# Substitutions in a minibinder against a Cytophagales response regulator

The target is a response regulator from Cytophagales, possibly a single domain of it.

Target sequence: MLLPQSSASKSKIFLVDDDEDDRFLFLDAINEYKSLVDCEQFTDGEMLMSILSNAETLPDAIFLDLNLPKCNGIECLDYVRQRLGNHLTKVYIISTSSSPRMIETTKAKGATLYIRKPDNFGTLKNLIGIAVQQIFAAKPLPFYLNELVDE

Starting binder sequence: QRIPPIEMFYQIKRRFPGPALTLETITDALAEPYERGQASPAEVEIVRRRLEAHLRRLQRKARRAARARQ

In silico complex, binder last:
Amino acid sequence: MLLPQSSASKSKIFLVDDDEDDRFLFLDAINEYKSLVDCEQFTDGEMLMSILSNAETLPDAIFLDLNLPKCNGIECLDYVRQRLGNHLTKVYIISTSSSPRMIETTKAKGATLYIRKPDNFGTLKNLIGIAVQQIFAAKPLPFYLNELVDE
Amino acid sequence: QRIPPIEMFYQIKRRFPGPALTLETITDALAEPYERGQASPAEVEIVRRRLEAHLRRLQRKARRAARARQ
Repeated sequence: MLLPQSSASKSKIFLVDDDEDDRFLFLDAINEYKSLVDCEQFTDGEMLMSILSNAETLPDAIFLDLNLPKCNGIECLDYVRQRLGNHLTKVYIISTSSSPRMIETTKAKGATLYIRKPDNFGTLKNLIGIAVQQIFAAKPLPFYLNELVDE
Repeated sequence: QRIPPIEMFYQIKRRFPGPALTLETITDALAEPYERGQASPAEVEIVRRRLEAHLRRLQRKARRAARARQ
């Protein structure tokens, strides 16, 4: 992707995950996009909801872990979609679960894509990269993004 | 084949969730890639330090959860 100048605003991404090591892994996975995206980290859903309630800055995408303290990920997803409505912000779910019920529930609540944490980091990095690339260019993708990988 | 430190960290963290992670399981899990020539001693040490830090965070989290149940 060619951008006009490095001084152009980066896309804003929010990461919501209470596990410091999962946040480290995520930042490593998006490091190759560091010239294009700026990632702000939140450790619980209450912080996320507080920031979104101010409406000063809306992110281009939110990567949301479903297992959060104080406000579980489903509650956070509900709030985000109620607050943002039809706003263009992408909401990407990252979870350890491949439960069809969970995938269907998050889709019905307005999540953009669902990523199940795979068995190896290389695959996780690939899936996160596909989601990040979607921020910049429309691309038809299956809701359960893991369908694109062969393990 | 070589296994990068980040991959070792990710896989071991997934293999030993929560209470399954101990200093012993960290040591045992890291011995294999070292003995197979898949990682250098320096790479193993980087991953060991990060896994031990992760273990300390898990223990702190468990302690906080125990207090909140009172």

Every structure and every effect on binding described here is predicted by computation, not measured.

## Q11R+T27S

The binder substitutions Q11R+T27S are predicted to strengthen binding. On helix 1, Q11 only grazes the target's D119 and N120, whereas the longer arginine settles against N120. Position 27, on helix 2, makes no lasting contact either way. Arginine is the likelier contributor, though neither change is tested alone. This variant becomes the incumbent, the design on which further substitutions are made.

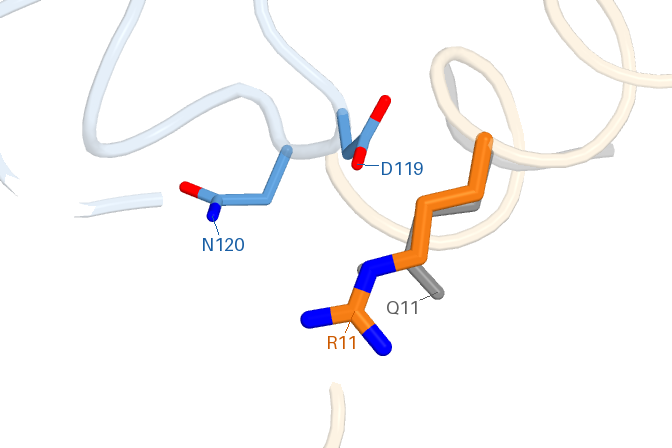
Q11R beside target D119 and N120, with the old side chain gray, the new one orange and target residues blue. These views use one predicted model apiece and draw its polar contacts as dashes; some don't hold up in repeat predictions, and the text doesn't count them.

## F9L

F9L ranks lower than the incumbent. The helix 1 phenylalanine lies against target D21 and L25; leucine keeps D21 but trades L25 for F24. The binder's H54 also loses its hold on D21, suggesting that the ring helps seat neighbouring side chains.

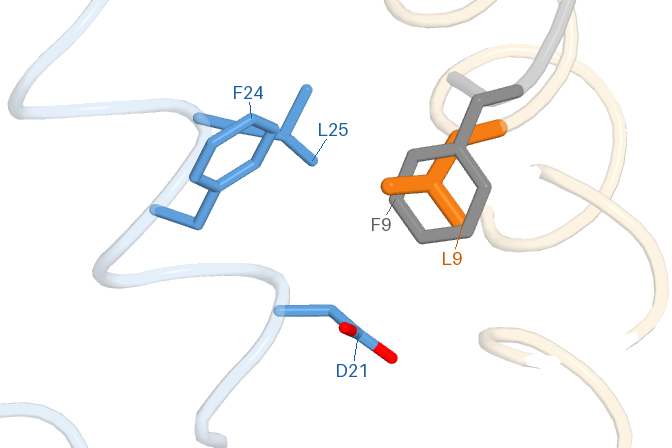
F9L with target D21, F24 and L25.

## H54Y

H54Y leaves predicted binding about the same. On helix 3, tyrosine still touches target D21 but lacks histidine's hydrogen bond to it. Elsewhere, binder R50 and R57 gain salt bridges to target D21 and D19 respectively, while binder R14 loses a hydrogen bond to the target's P118 backbone. Gains and losses may cancel, and the incumbent stays.

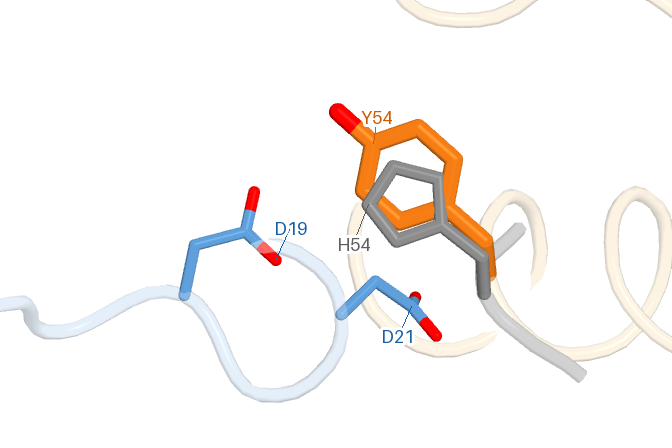
H54Y with target D19 and D21.

## P4S+R56A

P4S+R56A ranks about level with the incumbent and is not kept. Neither position 4, in a loop, nor position 56, on helix 3, engages the target steadily before or after. A salt bridge appears between binder R50 and target D21, to no evident benefit.

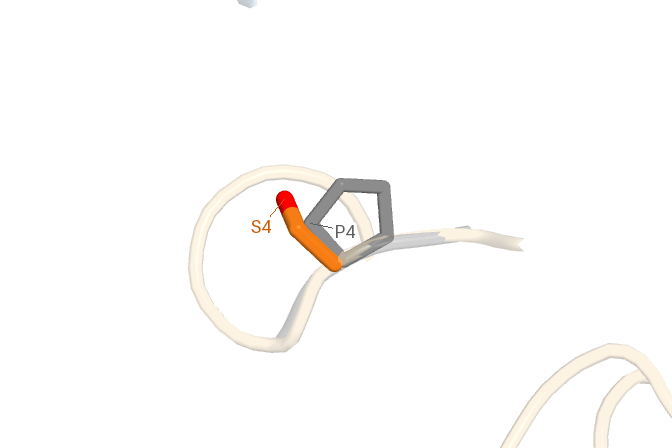
P4S, with no target residue near enough to draw.

## F9A

F9A is predicted to weaken binding greatly. The binder can no longer be placed reliably, so there are no new contacts to read. Alanine's methyl group presumably cannot cover target D21 and L25 as the ring does. The trend from phenylalanine through leucine to alanine suggests that this site needs bulk.

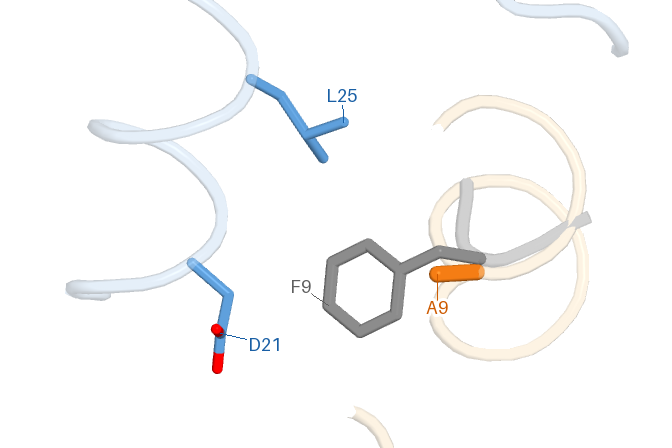
F9A, laid onto the incumbent's pose, with target D21 and L25.

## Y10V

Y10V ranks far lower, with no dependable binding mode. In the incumbent, Y10 reaches from helix 1 to target L25, P118, D119, N120, F121 and L124, and hydrogen bonds to the P118 backbone. Short, branched valine probably leaves this largely hydrophobic site unfilled, and its side chain cannot form that bond.

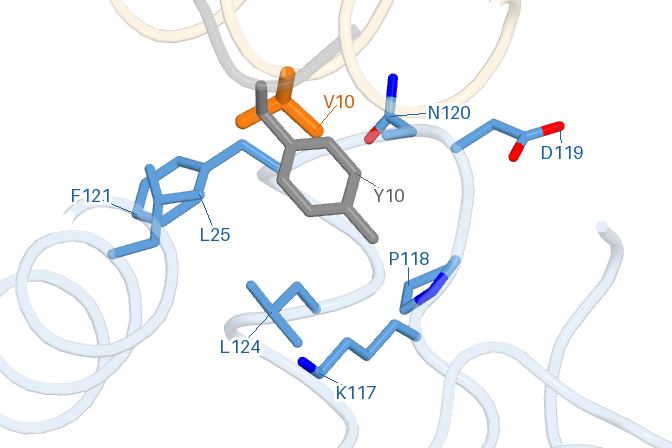
Y10V among target L25, P118, F121, L124 and their neighbours.

## R11G+R14L

With R11G+R14L, predicted binding weakens sharply, and the binder's placement becomes uncertain. Helix 1 gives up R11, which touches target N120, and R14, which forms a salt bridge with target D119 and hydrogen bonds to the K117 and P118 backbone. Glycine may also destabilize the helix, but the two substitutions cannot be judged separately.

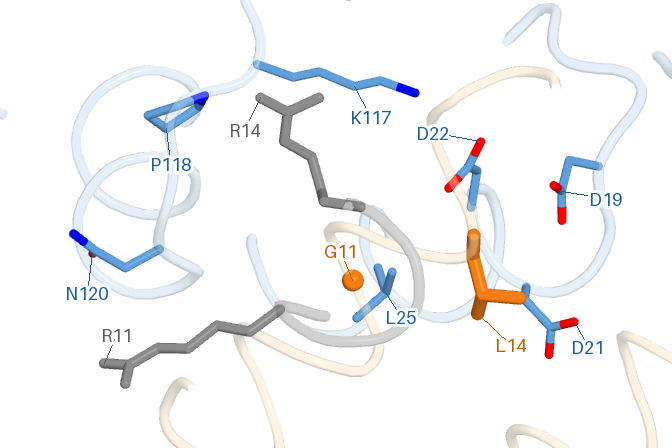
R11G+R14L, overlaid on the incumbent's pose, with target residues including K117, P118 and N120.

## F9L+R50K

F9L+R50K ranks far lower than the incumbent. L9 now has no stable contact, where phenylalanine meets target D21 and L25. On helix 3, R50 lies along target F24, whereas lysine pairs with D21 instead, and binder H54 again lets go of D21. The drop exceeds that of F9L alone, so R50K seems to add harm in this background, perhaps by uncovering F24.

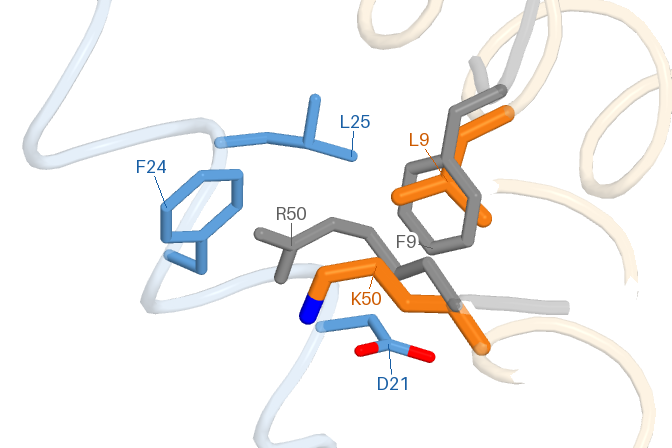
F9L+R50K with target D21, F24 and L25.

## Y10D+R57K

Y10D+R57K is predicted to weaken binding severely, and no convincing complex emerges. Aspartate would bring a negative charge into the tyrosine's site, near target D119. On helix 3, lysine keeps the charge of R57 but may not reproduce its salt bridges to target E20 and D21. Given Y10V, losing the tyrosine could be explanation enough.

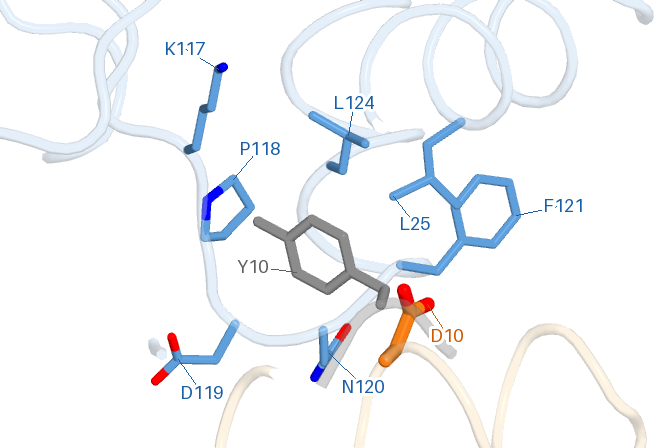
Y10D with target L25, K117 through F121, and L124.

## Y10F+R57I

Y10F+R57I ranks much lower, leaving the binding geometry unresolved. Phenylalanine retains the ring but lacks a hydroxyl to offer the target's P118 backbone, while isoleucine cannot pair with target E20 and D21. Either loss could matter, so this does not establish that the hydroxyl is essential.

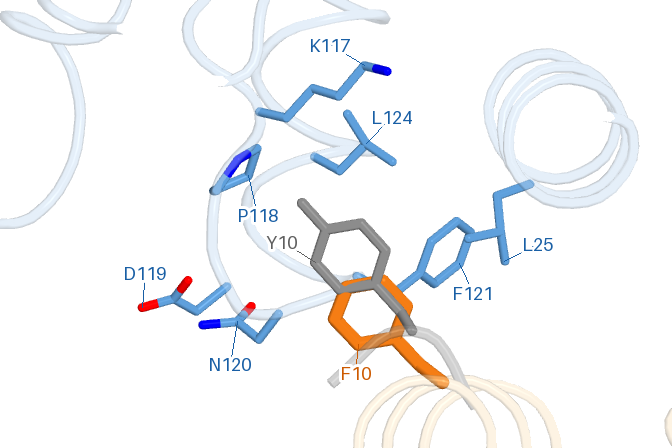
Y10F amid target residues including L25, P118, F121 and L124.

## Y10Q+R14Q

For Y10Q+R14Q, the prediction is much weaker binding, without a trustworthy arrangement of the two chains. Glutamine can form hydrogen bonds, but it supplies neither the aromatic surface that Y10 presents to target L25 and F121 nor the charge that R14 presents to target D119. Their shares of the loss are unknown.

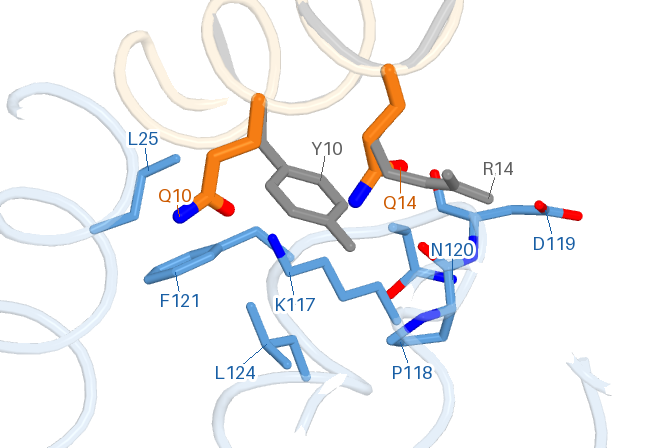
Y10Q+R14Q, superimposed on the incumbent's pose, with target L25, K117 through F121, and L124.

## E7N+Y10N

E7N+Y10N also ranks far lower and cannot be positioned with confidence. In the incumbent, E7 on helix 1 rests against target N120 and F121 and accepts hydrogen bonds from the F121 and G122 backbone. Shorter, neutral asparagine may fall short of those groups, but the simultaneous loss of Y10 obscures its effect.

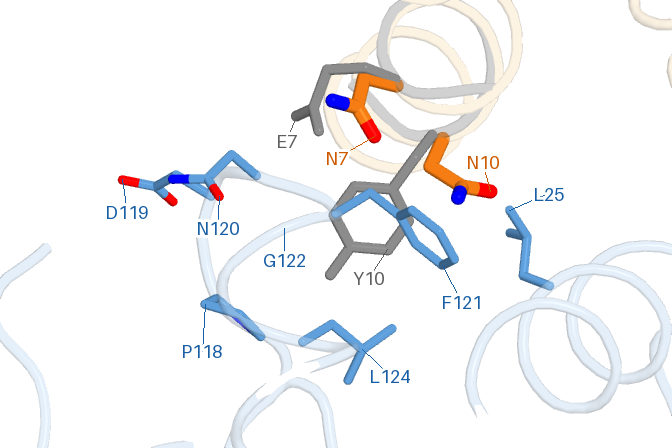
E7N+Y10N, laid onto the incumbent's pose, with target residues including P118, N120, F121 and G122.

## R11N+K61F

R11N+K61F is predicted to weaken binding by a wide margin. Position 11 exchanges its contact with target N120 for a hydrogen bond to the F121 backbone, while binder E7 loses its own backbone bonds and its N120 contact. On helix 3, phenylalanine abolishes the salt bridge from K61 to target D18 and finds no steady partner. Either disruption could be responsible, and a new bridge from binder R50 to target D21 does not compensate.

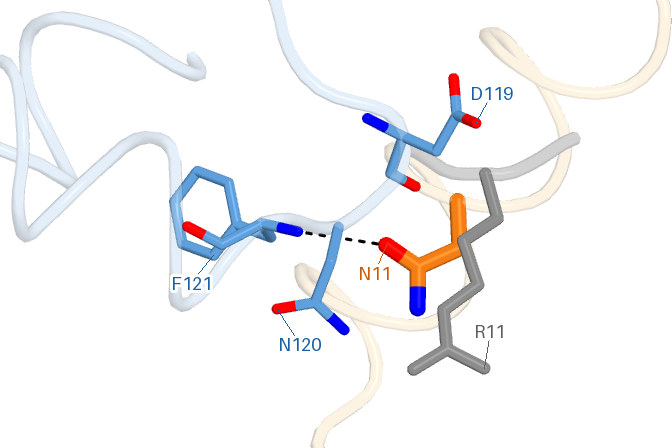
R11N with target D119, N120 and F121.

## R14F+L23R

R14F+L23R ranks higher than the incumbent, which still carries only Q11R+T27S. Phenylalanine forgoes arginine's backbone hydrogen bonds and salt bridge, and lies against target P118 and D119. It also removes a positive charge from beside target R116. Relief of that repulsion and a favourable ring contact with proline plausibly explain the gain, although position 23 on helix 2 could contribute without any persistent target contact. Both substitutions carry forward.

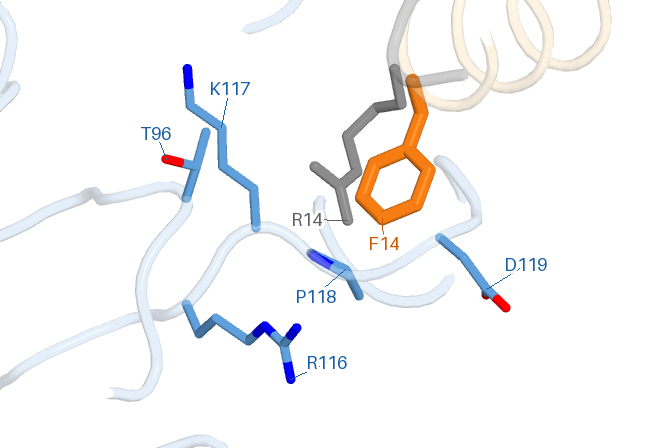
R14F with target T96, R116, K117, P118 and D119.

## H54R

H54R is predicted to strengthen binding further and joins the incumbent. Where histidine hydrogen bonds to target D21, arginine stays against that residue and forms salt bridges with both D19 and D21. Binder K13 loses its own bridge to D19, but a long, positive side chain at position 54 appears to suit this acidic patch well enough to outweigh that.

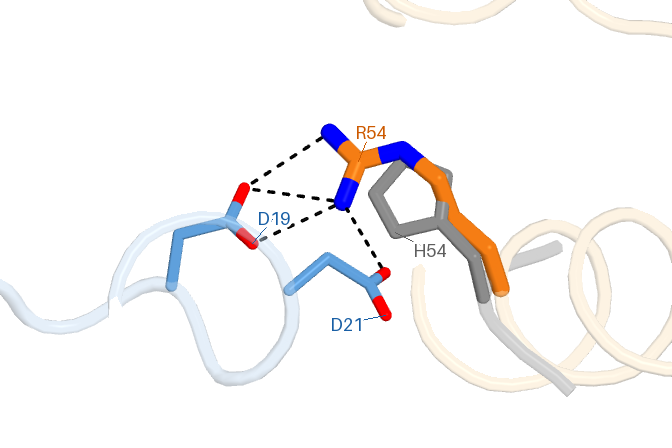
H54R with target D19 and D21.

## R50W

R50W makes no appreciable difference to the ranking, so R50 stays. Tryptophan leans on target F24 as arginine does, and binder F9 picks up an F24 contact too. The position may need a broad surface more than a charge.

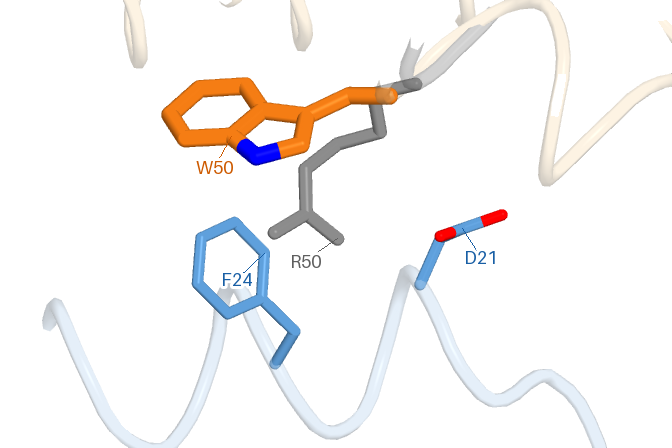
R50W with target D21 and F24.

## The resulting design

The best design carries Q11R+R14F+L23R+T27S+H54R. It ranks far higher than the starting binder, and its interface is predicted with confidence.

Final binder sequence: QRIPPIEMFYRIKFRFPGPALTRETISDALAEPYERGQASPAEVEIVRRRLEARLRRLQRKARRAARARQ

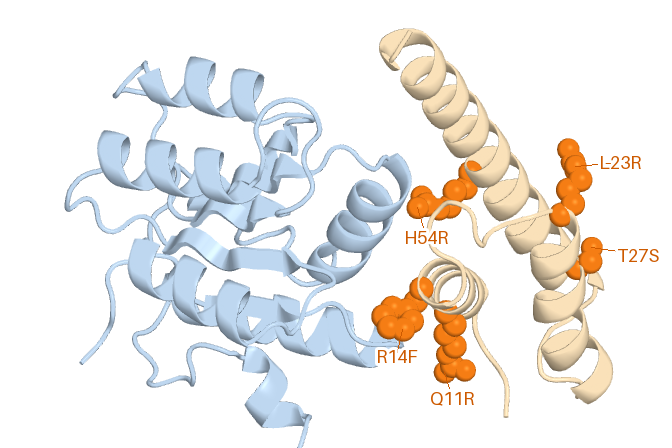
The whole final complex, with the target pale blue, the binder pale orange and side chains that differ from the start as orange spheres.

## What this target wants from a binder

The predictions favor large, mostly aromatic side chains along binder helix 1. Y10 fills the site around target L25, P118 and F121, and F9 covers target D21 and L25; shrinking either alone is costly. I6, never varied, adds hydrophobic contact with target F24, L25 and F121, while E7 accepts hydrogen bonds from the target backbone. Arginine at binder position 11 and phenylalanine at 14 are favored too, though only on the evidence of paired substitutions.

Opposite the target's acidic stretch from D18 to D22, the predictions favor long, positive side chains: K13, R54, R57 and K61, with the clearest support for R54. Binder position 50 accepts either arginine or tryptophan against target F24.

The changes to avoid are smaller side chains at binder positions 9 and 10 and, less certainly, disturbing E7, removing the charges at 57 and 61, or placing a positive charge beside target R116. An extra salt bridge does not by itself guarantee stronger predicted binding, particularly when existing contacts are lost along the way.